The target was the plasmid pRiA4b Orf3-like domain-containing protein from Salinivirgaceae.

Target sequence: MKKIYRIAIISTEREKFFRELEVFHNHTFLDLHKAIQTACDYDQSQLASFFILNTNFEKTMELTAAPMYEQTALYPTQWMGEYKLYELLNKPMQNLIYQFDLFSERSFIIFLKKISPAHSTDIVPRILRSQGVPPRQIYRGESHIDNLLNAFSEN

Starting minibinder sequence: MSRKKKRQIRNIRENIEHAERKIDKLEAALKAKKTGGEVTHMSVAELEWKIKRLQSFLIYLEEQLEKLQ

Predicted starting complex, target first:
């Protein structure tokens, strides 16, 4: 009945960065967000979002740490606490995006590595692997968005 | 007030200022794109979405700041 989700976390900015943690399948995305923040020694007062992906790796839904809703033409935005993990993340090797720096749109790639039966003595969240230095949580220099925007400013 | 509360307030203020700068850049790009420039690969719809998203975060951040003061 209760399951353990083994979650792998990788960075496109830091090749040697890796985190692997375990949570229950019925934890919320807010619970996972807090576990990721802890695994990276990030400031938990900063905003972050998950993006749910379809099979073509296109964003279909945003789950944000702030309980807010916005009207958009692209895809819905919901609160992280509204969804349990198993409702949206339920296939081995399924990917999603965790945007830890909302303003510079910097993200981890997260995937569900393994689903296992839980034992009554399991205590999660727990960190199984911790390798490499995490990227800076908040980037104050130029981001990829700023770089794209800066190209136009020279016209 | 406590040291943790002071740090929280500082972080929120910094986030507000950061969001405001990003909105200004995005609004400038949107204006340029609407006047016929191919100044960015982002579409008008994508630019408008990013602006609205940041404005929603600003409202939330301002509400949180008010609660702490």
């Amino acid at each position: 009945m209760k399951k353990i989700y083994r979650i792998a976390i990788i960075s496109t900015e830091r090749e040697k960065f890796f985190r692997e943690l375990e949570v229950f399948h019925n934890h919320t995305f807010l619970d996972l967000h807090k576990a990721i923040q802890t695994a990276c020694d990030y400031d938990q007062s900063q905003l972050a979002s998950f993006f749910i992906l379809n099979t073509n790796f296109e964003k279909t839904m945003e789950l944000t740490a702030a309980p807010m809703y916005e009207q958009t033409a692209l895809y819905p935005t919901q609160w992280m606490g509204e969804y349990k993990l198993y409702e949206l993340l339920n296939k081995p090797m399924q990917n999603l995006i965790y945007q830890f720096d909302l303003f510079s749109e910097r993200s981890f790639i997260i995937f569900l590595k393994k689903i296992s039966p839980a034992h009554s003595t399991d205590i999660v969240p727990r960190i199984l692997r911790s390798q490499g230095v995490p990227p800076r949580q908040i980037y104050r220099g130029e981001s990829h968005i700023d770089n794209l925007l800066n190209a136009f400013s020279e016209n | 007030m406590s040291r943790k509360k002071k740090r929280q307030i500082r972080n929120i203020r910094e986030n507000i200022e950061h969001a405001e700068r990003k909105i200004d850049k995005l609004e400038a790009a949107l204006k340029a794109k609407k006047t016929g420039g191919e100044v960015t690969h982002m579409s008008v719809a994508e630019l408008e979405w990013k602006i609205k998203r940041l404005q929603s975060f600003l409202i939330y951040l301002e509400e949180q700041l008010e609660k702490l003061q």

All structures and binding effects described here were predicted computationally, and none was measured.

## Trial 1: E14K/R53D

E14K/R53D was expected to hurt binding severely and was discarded. In the starting design, binder E14 on helix 1 formed a salt bridge with target R140, while binder R53 on helix 2 paired with target E62 and hydrogen-bonded to target Q99. The variant could not be placed reliably on the target. Both charge reversals plausibly turned attraction into repulsion, but their effects were not separated.

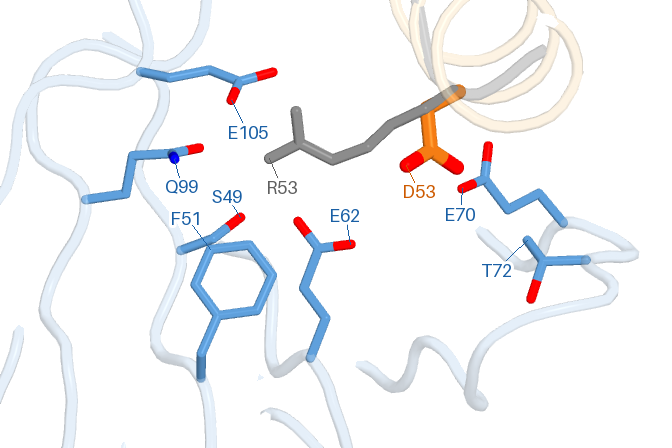
R53D overlaid on the earlier design's pose, with the old side chain in gray, the new one in orange and target residues, including E62, Q99 and E105, in blue. In every panel, a dashed line is a polar contact in that particular model; only those that persist from model to model count as bonds in the text.

## Trial 2: R53H/S56E/F57Y

R53H/S56E/F57Y was also expected to hurt greatly, so the starting design stood. Binder S56 and F57 had rested against target M68, with the phenyl ring also reaching target L47 and L102. No dependable binding arrangement emerged. Losing the salt bridge to target E62, or adding polar groups beside a hydrophobic patch, could have been responsible.

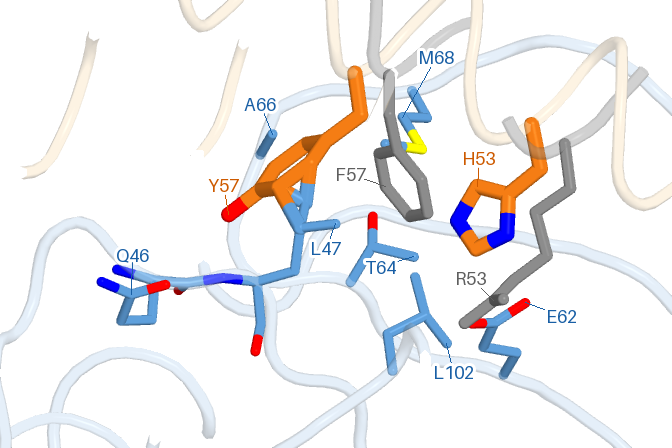
R53H and F57Y with target L47, E62, M68 and L102.

## Trial 3: N15L

The single mutation N15L was expected to hurt and was not kept. On helix 1, binder N15 had hydrogen-bonded to target Q46 and lain against target F103. The variant's position on the target was uncertain. Leucine is similar in size but lacks the amide, which suggested that hydrogen bonding mattered here.

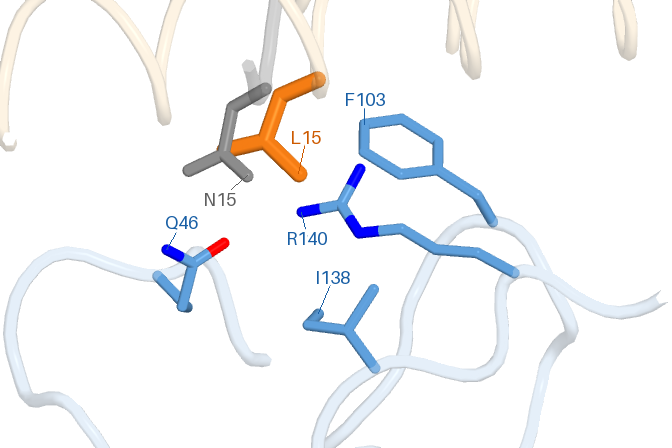
N15L with target Q46, F103, I138 and R140.

## Trial 4: A29P/S56L

A29P/S56L was expected to hurt binding and was set aside. Binder A29 had only grazed target L149, and proline made no lasting contact. Binder L56 lay against target E70, whereas the serine had met target M68. Proline may have disturbed helix 1, or leucine may have suited its acidic neighbor poorly.

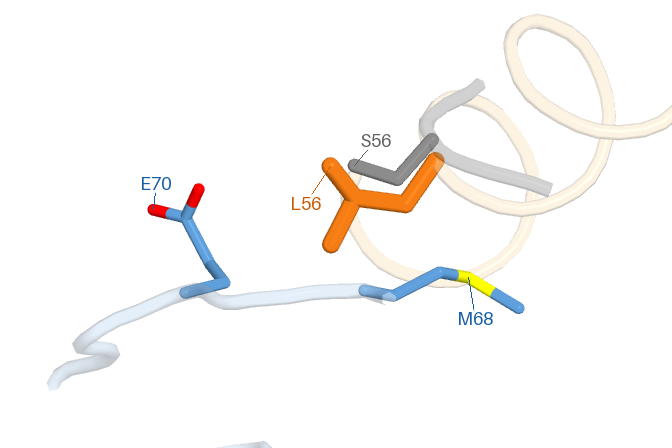
S56L with target M68 and E70.

## Trial 5: W49Y

W49Y was expected to help, and this variant became the best design so far. On helix 2, the tyrosine preserved tryptophan's contacts with target T72, L74 and Y75 and added hydrogen bonds to target E62 and Y75. A ring bearing a hydroxyl probably matched this partly polar surface better than the larger indole did.

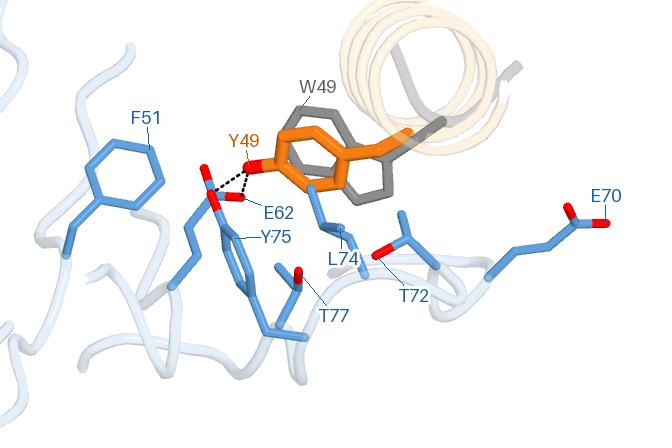
W49Y with target E62, T72, L74 and Y75.

## Trial 6: Q8L/A19V

Adding Q8L/A19V was expected to hurt, and neither mutation was retained. On helix 1, binder position 8 still only brushed target S45, and position 19 still met target F103. However, binder L54 lost its contact with that ring. The branched valine may have crowded the site, although a cost from the leucine could not be excluded.

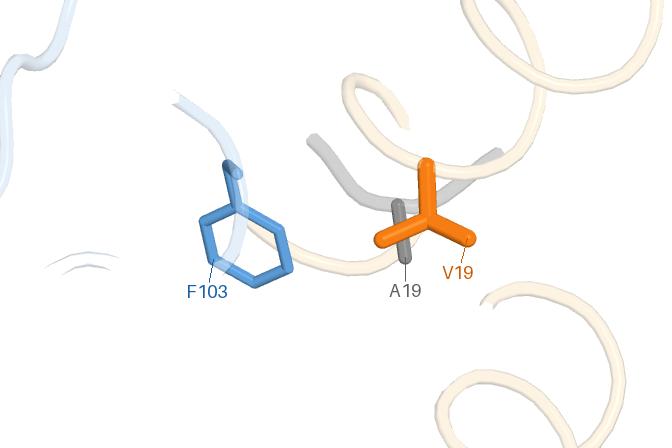
A19V with target F103.

## Trial 7: A29I/E63F

A29I/E63F was expected to hurt and was dropped. Binder I29 reached target F152, but on helix 2, binder F63 gave up the glutamate's hydrogen bond to target Y69 and found no stable partner. Hydrogen bonds from binder N15 to target R140 and from binder Y49 to target Y75 also disappeared. These polar losses may have outweighed the added hydrophobic contact.

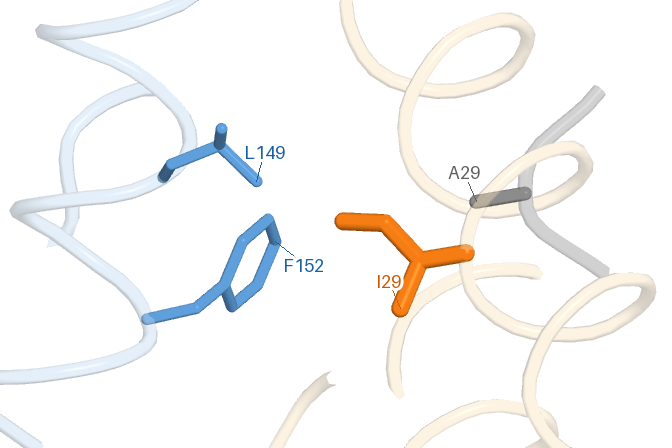
A29I with target L149 and F152.

## Trial 8: H18D/K50N

With H18D/K50N, predicted binding was essentially unchanged, and the pair was not adopted. Binder position 18 exchanged contact with target F103 for a negative charge near target D146. Binder position 50 lost its salt bridge to target E105 and merely skimmed target I145. New contacts elsewhere, including a salt bridge between binder R21 and target D146, may have compensated.

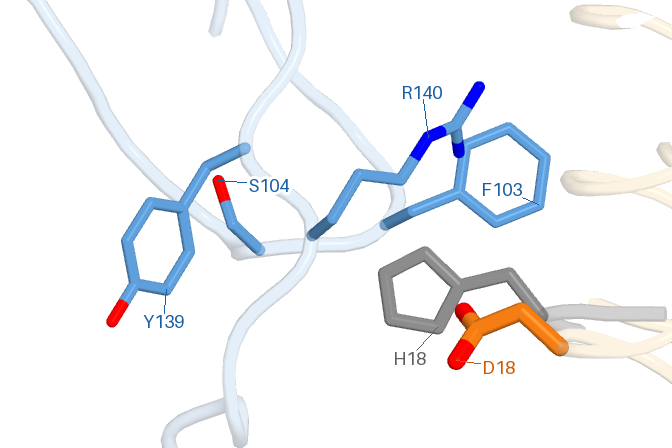
H18D with target F103, S104, Y139 and R140.

## Trial 9: Q8S/K22L

Q8S/K22L was expected to help and was carried forward with W49Y. Where glutamine had hardly reached target S45, binder S8 hydrogen-bonded to target D43 and S45. Further along helix 1, binder L22 traded the lysine's salt bridge to target D146 and hydrogen bond to the target F103 backbone for nonpolar contact with target F103 and I145. Both residues appeared to suit their surroundings, and either could have supplied the gain.

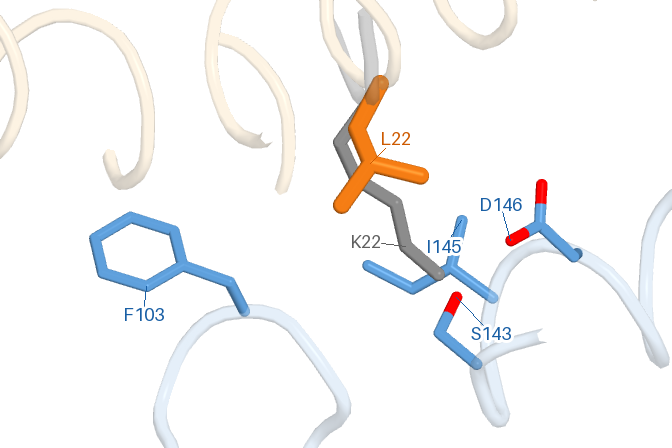
K22L with target F103, S143, I145 and D146.

## Trial 10: S56Q/F57W

Relative to the best design so far, S56Q/F57W was expected to hurt, and it was rejected. Binder Q56 kept the serine's hydrogen bond to target E70 and added contact with target M68. Binder W57 retained target L47, M68 and L102 as partners but lost T64 and F103. Two larger side chains may have fitted poorly together, but this trial could not assign the cost to either.

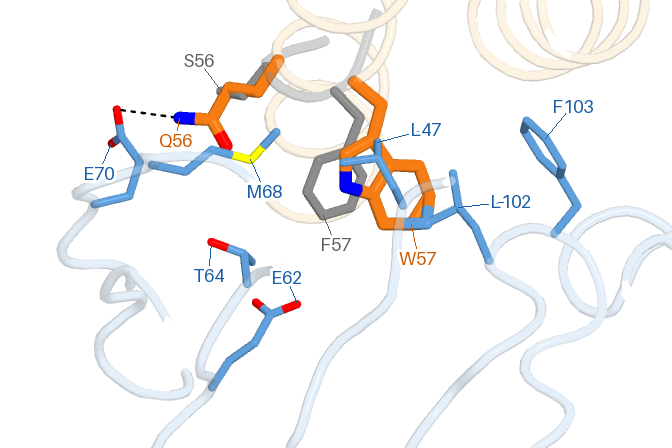
F57W and S56Q with target L47, M68, E70, L102 and F103.

## Trial 11: Y49F/S56Q/F57W

Y49F/S56Q/F57W was likewise expected to hurt and was not kept. Without the hydroxyl, binder F49 lost the hydrogen bonds to target E62 and Y75 and touched only target T72. Binder Q56 made only glancing contacts, although binder W57 reached target F103 this time. The missing hydrogen bonds may have contributed, but the other two mutations had already been unfavorable as a pair.

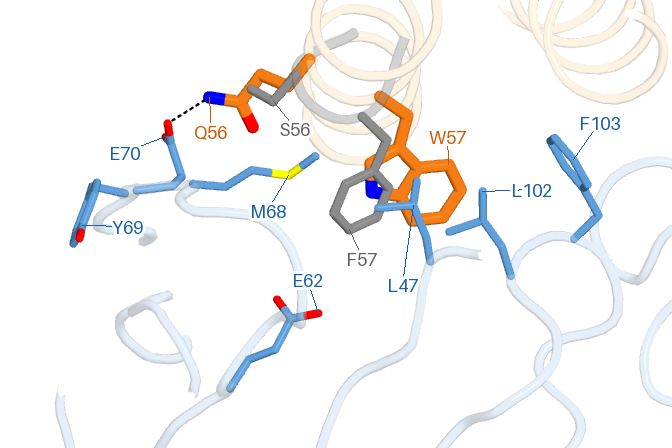
F57W and S56Q in the triple variant, with target L47, M68, E70 and F103.

## Trial 12: S56Q

On its own, S56Q was expected to hurt, so serine stayed. Both side chains hydrogen-bonded to target E70, and the contacts did not explain the difference. The result suggested that S56Q accounted for at least part of the two preceding losses.

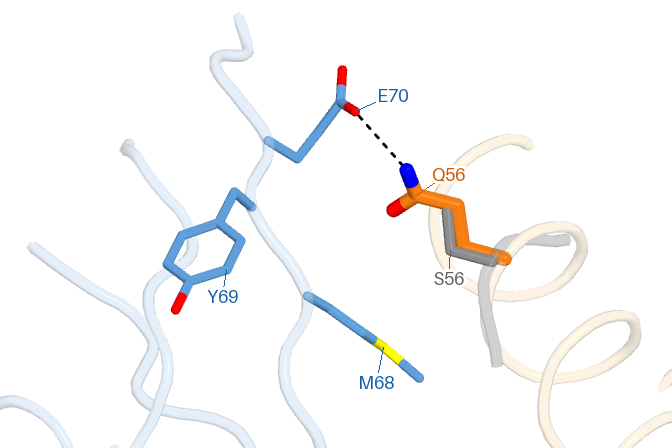
S56Q with target M68, Y69 and E70.

## Trial 13: H18I/K52T/L61Y

H18I/K52T/L61Y was expected to help, and all three mutations entered the best design so far. Binder I18 stayed against target F103, and binder T52 added target T72 to the lysine's contact with target E70. Late in helix 2, binder Y61 lost the leucine's contact with target F103 but remained on target L47 and hydrogen-bonded to its backbone. That bond was a plausible source of the gain, though no mutation was tested alone.

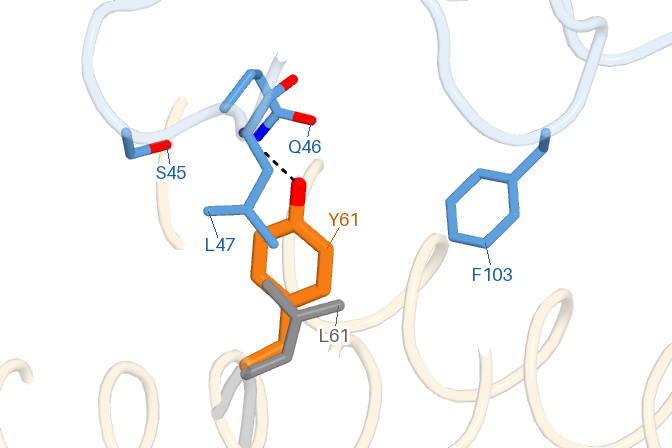
L61Y with target S45, Q46, L47 and F103.

## Trial 14: E38I/Y49S

E38I/Y49S was expected neither to help nor to hurt and was not adopted. In the binder's loop, I38 met target F152 as the glutamate had. Binder S49 lost all the tyrosine's contacts, with target E62, T72, L74 and Y75. The contacts did not clearly explain this tolerance, although isoleucine may have compensated by suiting its aromatic partner better.

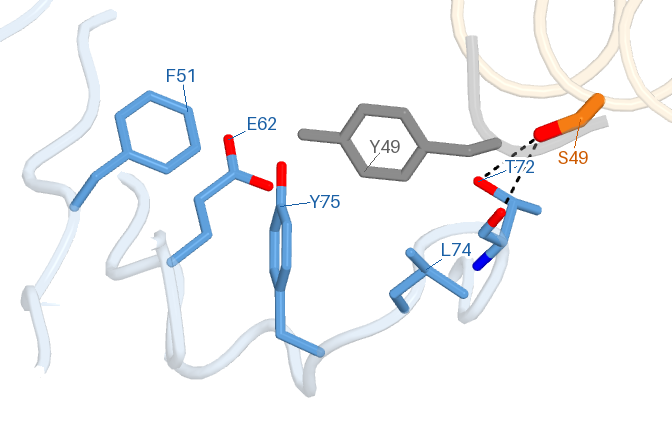
Y49S with target E62, T72, L74 and Y75.

## Trial 15: L26D

Little change in binding was expected from L26D, and leucine was retained. On helix 1, binder L26 had touched target I145, whereas aspartate had no consistent partner. Binder R21 and K25 also lost their salt bridges to target D146, while the arginine gained contact with target L149. This region seemed able to rearrange at little cost.

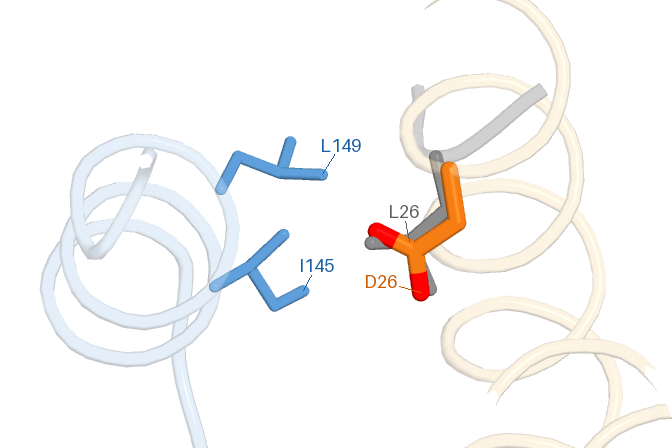
L26D with target I145 and L149.

## Trial 16: K25F/A45L/E46Y

K25F/A45L/E46Y left predicted binding about the same and was not carried forward. Binder F25 lost the lysine's salt bridge to target D146 but spread across target L149, F152 and S153. Early in helix 2, binder L45 and Y46 made firmer contact with target L74 than their predecessors had. Lost salt bridges, including that between binder E14 and target R140, may have offset the added packing.

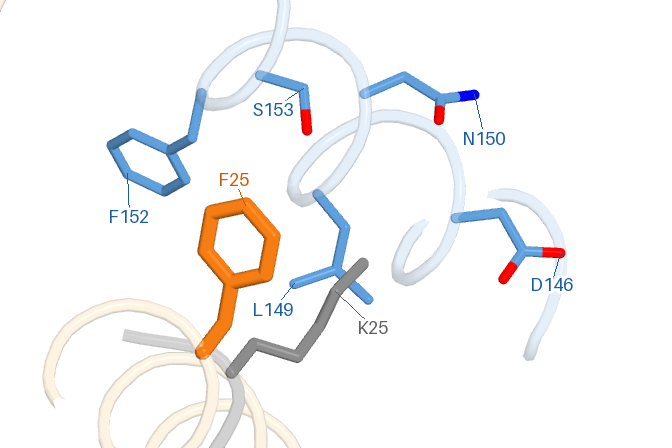
K25F with target D146, L149, F152 and S153.

## Trial 17: N11Y/E38W/F57V

N11Y/E38W/F57V was expected to be neutral, and the best design so far stood. Binder Y11 lay against target D43, Q46 and I138 but lacked the asparagine's hydrogen bonds to target D43 and R140. Binder W38 lost touch with target F152. Binder V57 kept target L47 and exchanged target L102 for M68 and F103. Gains and losses may have cancelled.

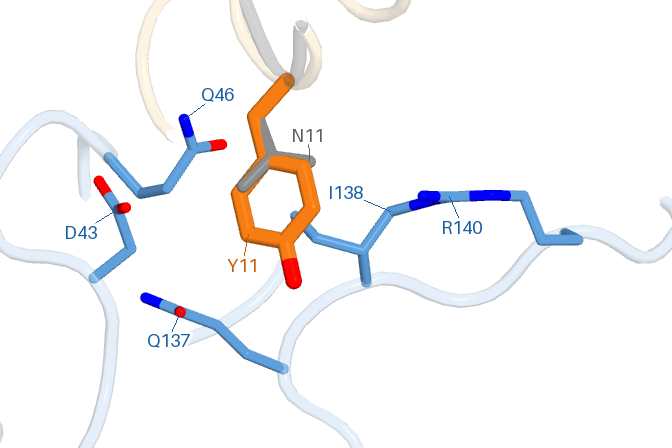
N11Y with target D43, Q46, I138 and R140.

## Trial 18: K25I/L26F

No appreciable effect was predicted for K25I/L26F, which was left out. Both new side chains reached target F152, at the expense of the lysine's salt bridge to target D146 and the leucine's contact with target I145. Binder E38 and H41 meanwhile lost contact with target F152, so the mutations seemingly replaced existing packing without improving it.

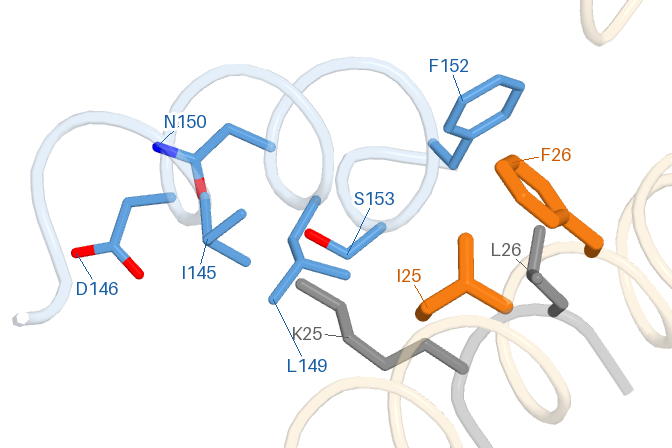
K25I and L26F with target I145, D146, L149 and F152.

## Trial 19: R7Q/F57W

R7Q/F57W was expected to help and was kept. Binder Q7 lost the arginine's contact with target D43, while binder K4 gained a salt bridge to target D41. Binder F57 had touched target L47 and L102, and tryptophan extended this to target M68 and F103. Fuller coverage of this hydrophobic patch may have been beneficial without S56Q, which had accompanied both earlier tests of F57W. A contribution from R7Q remained possible.

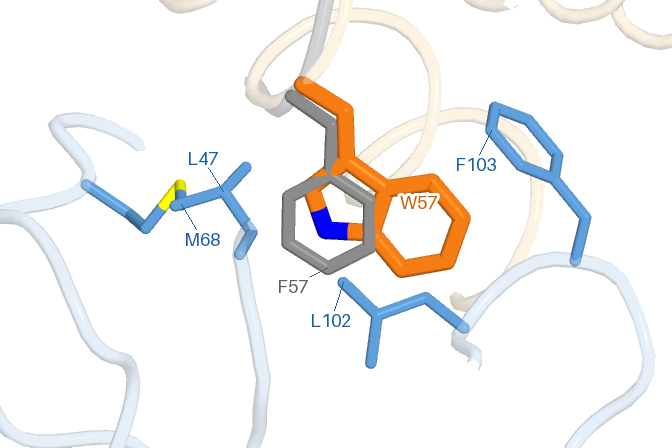
F57W with target L47, M68, L102 and F103.

## Final design and target preferences

The overall best design carried R7Q/Q8S/H18I/K22L/W49Y/K52T/F57W/L61Y. It was predicted to bind far better than the starting design, and its interface was modelled with confidence.

Final sequence: MSRKKKQSIRNIRENIEIAERLIDKLEAALKAKKTGGEVTHMSVAELEYKITRLQSWLIYYEEQLEKLQ

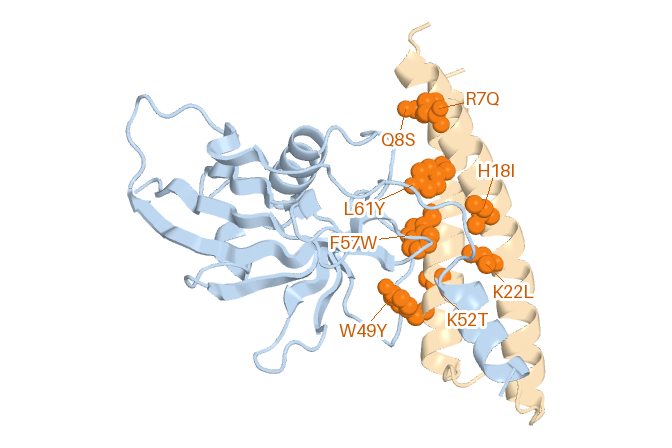
The final complex, with the target in pale blue, the binder in pale orange and side chains that differ from the start as orange spheres.

The predictions favored hydrophobic coverage of target F103 by binder I18, A19, L22, L54 and W57, with the tryptophan also spanning target L47, M68 and L102. Tyrosines at binder positions 49 and 61 combined packing with hydrogen bonds, to target E62 and the target L47 backbone respectively. Only W49Y was favorable in an isolated test, and even there serine was tolerated alongside E38I.

Around this core, the favored design used small polar side chains: binder S8 and N11 against target D43, binder N15 against target Q46 and R140, and serine at binder position 56. It also kept complementary charges, pairing binder E14 with target R140 and binder R53 with target E62.

The predictions argued most directly against N15L and S56Q, and most strongly against the combinations that replaced binder R53. Pairs containing A19V or A29P were also disfavored. Extra hydrophobic bulk at binder positions 25, 26, 38, 45 and 46 brought no net predicted benefit in the combinations tried.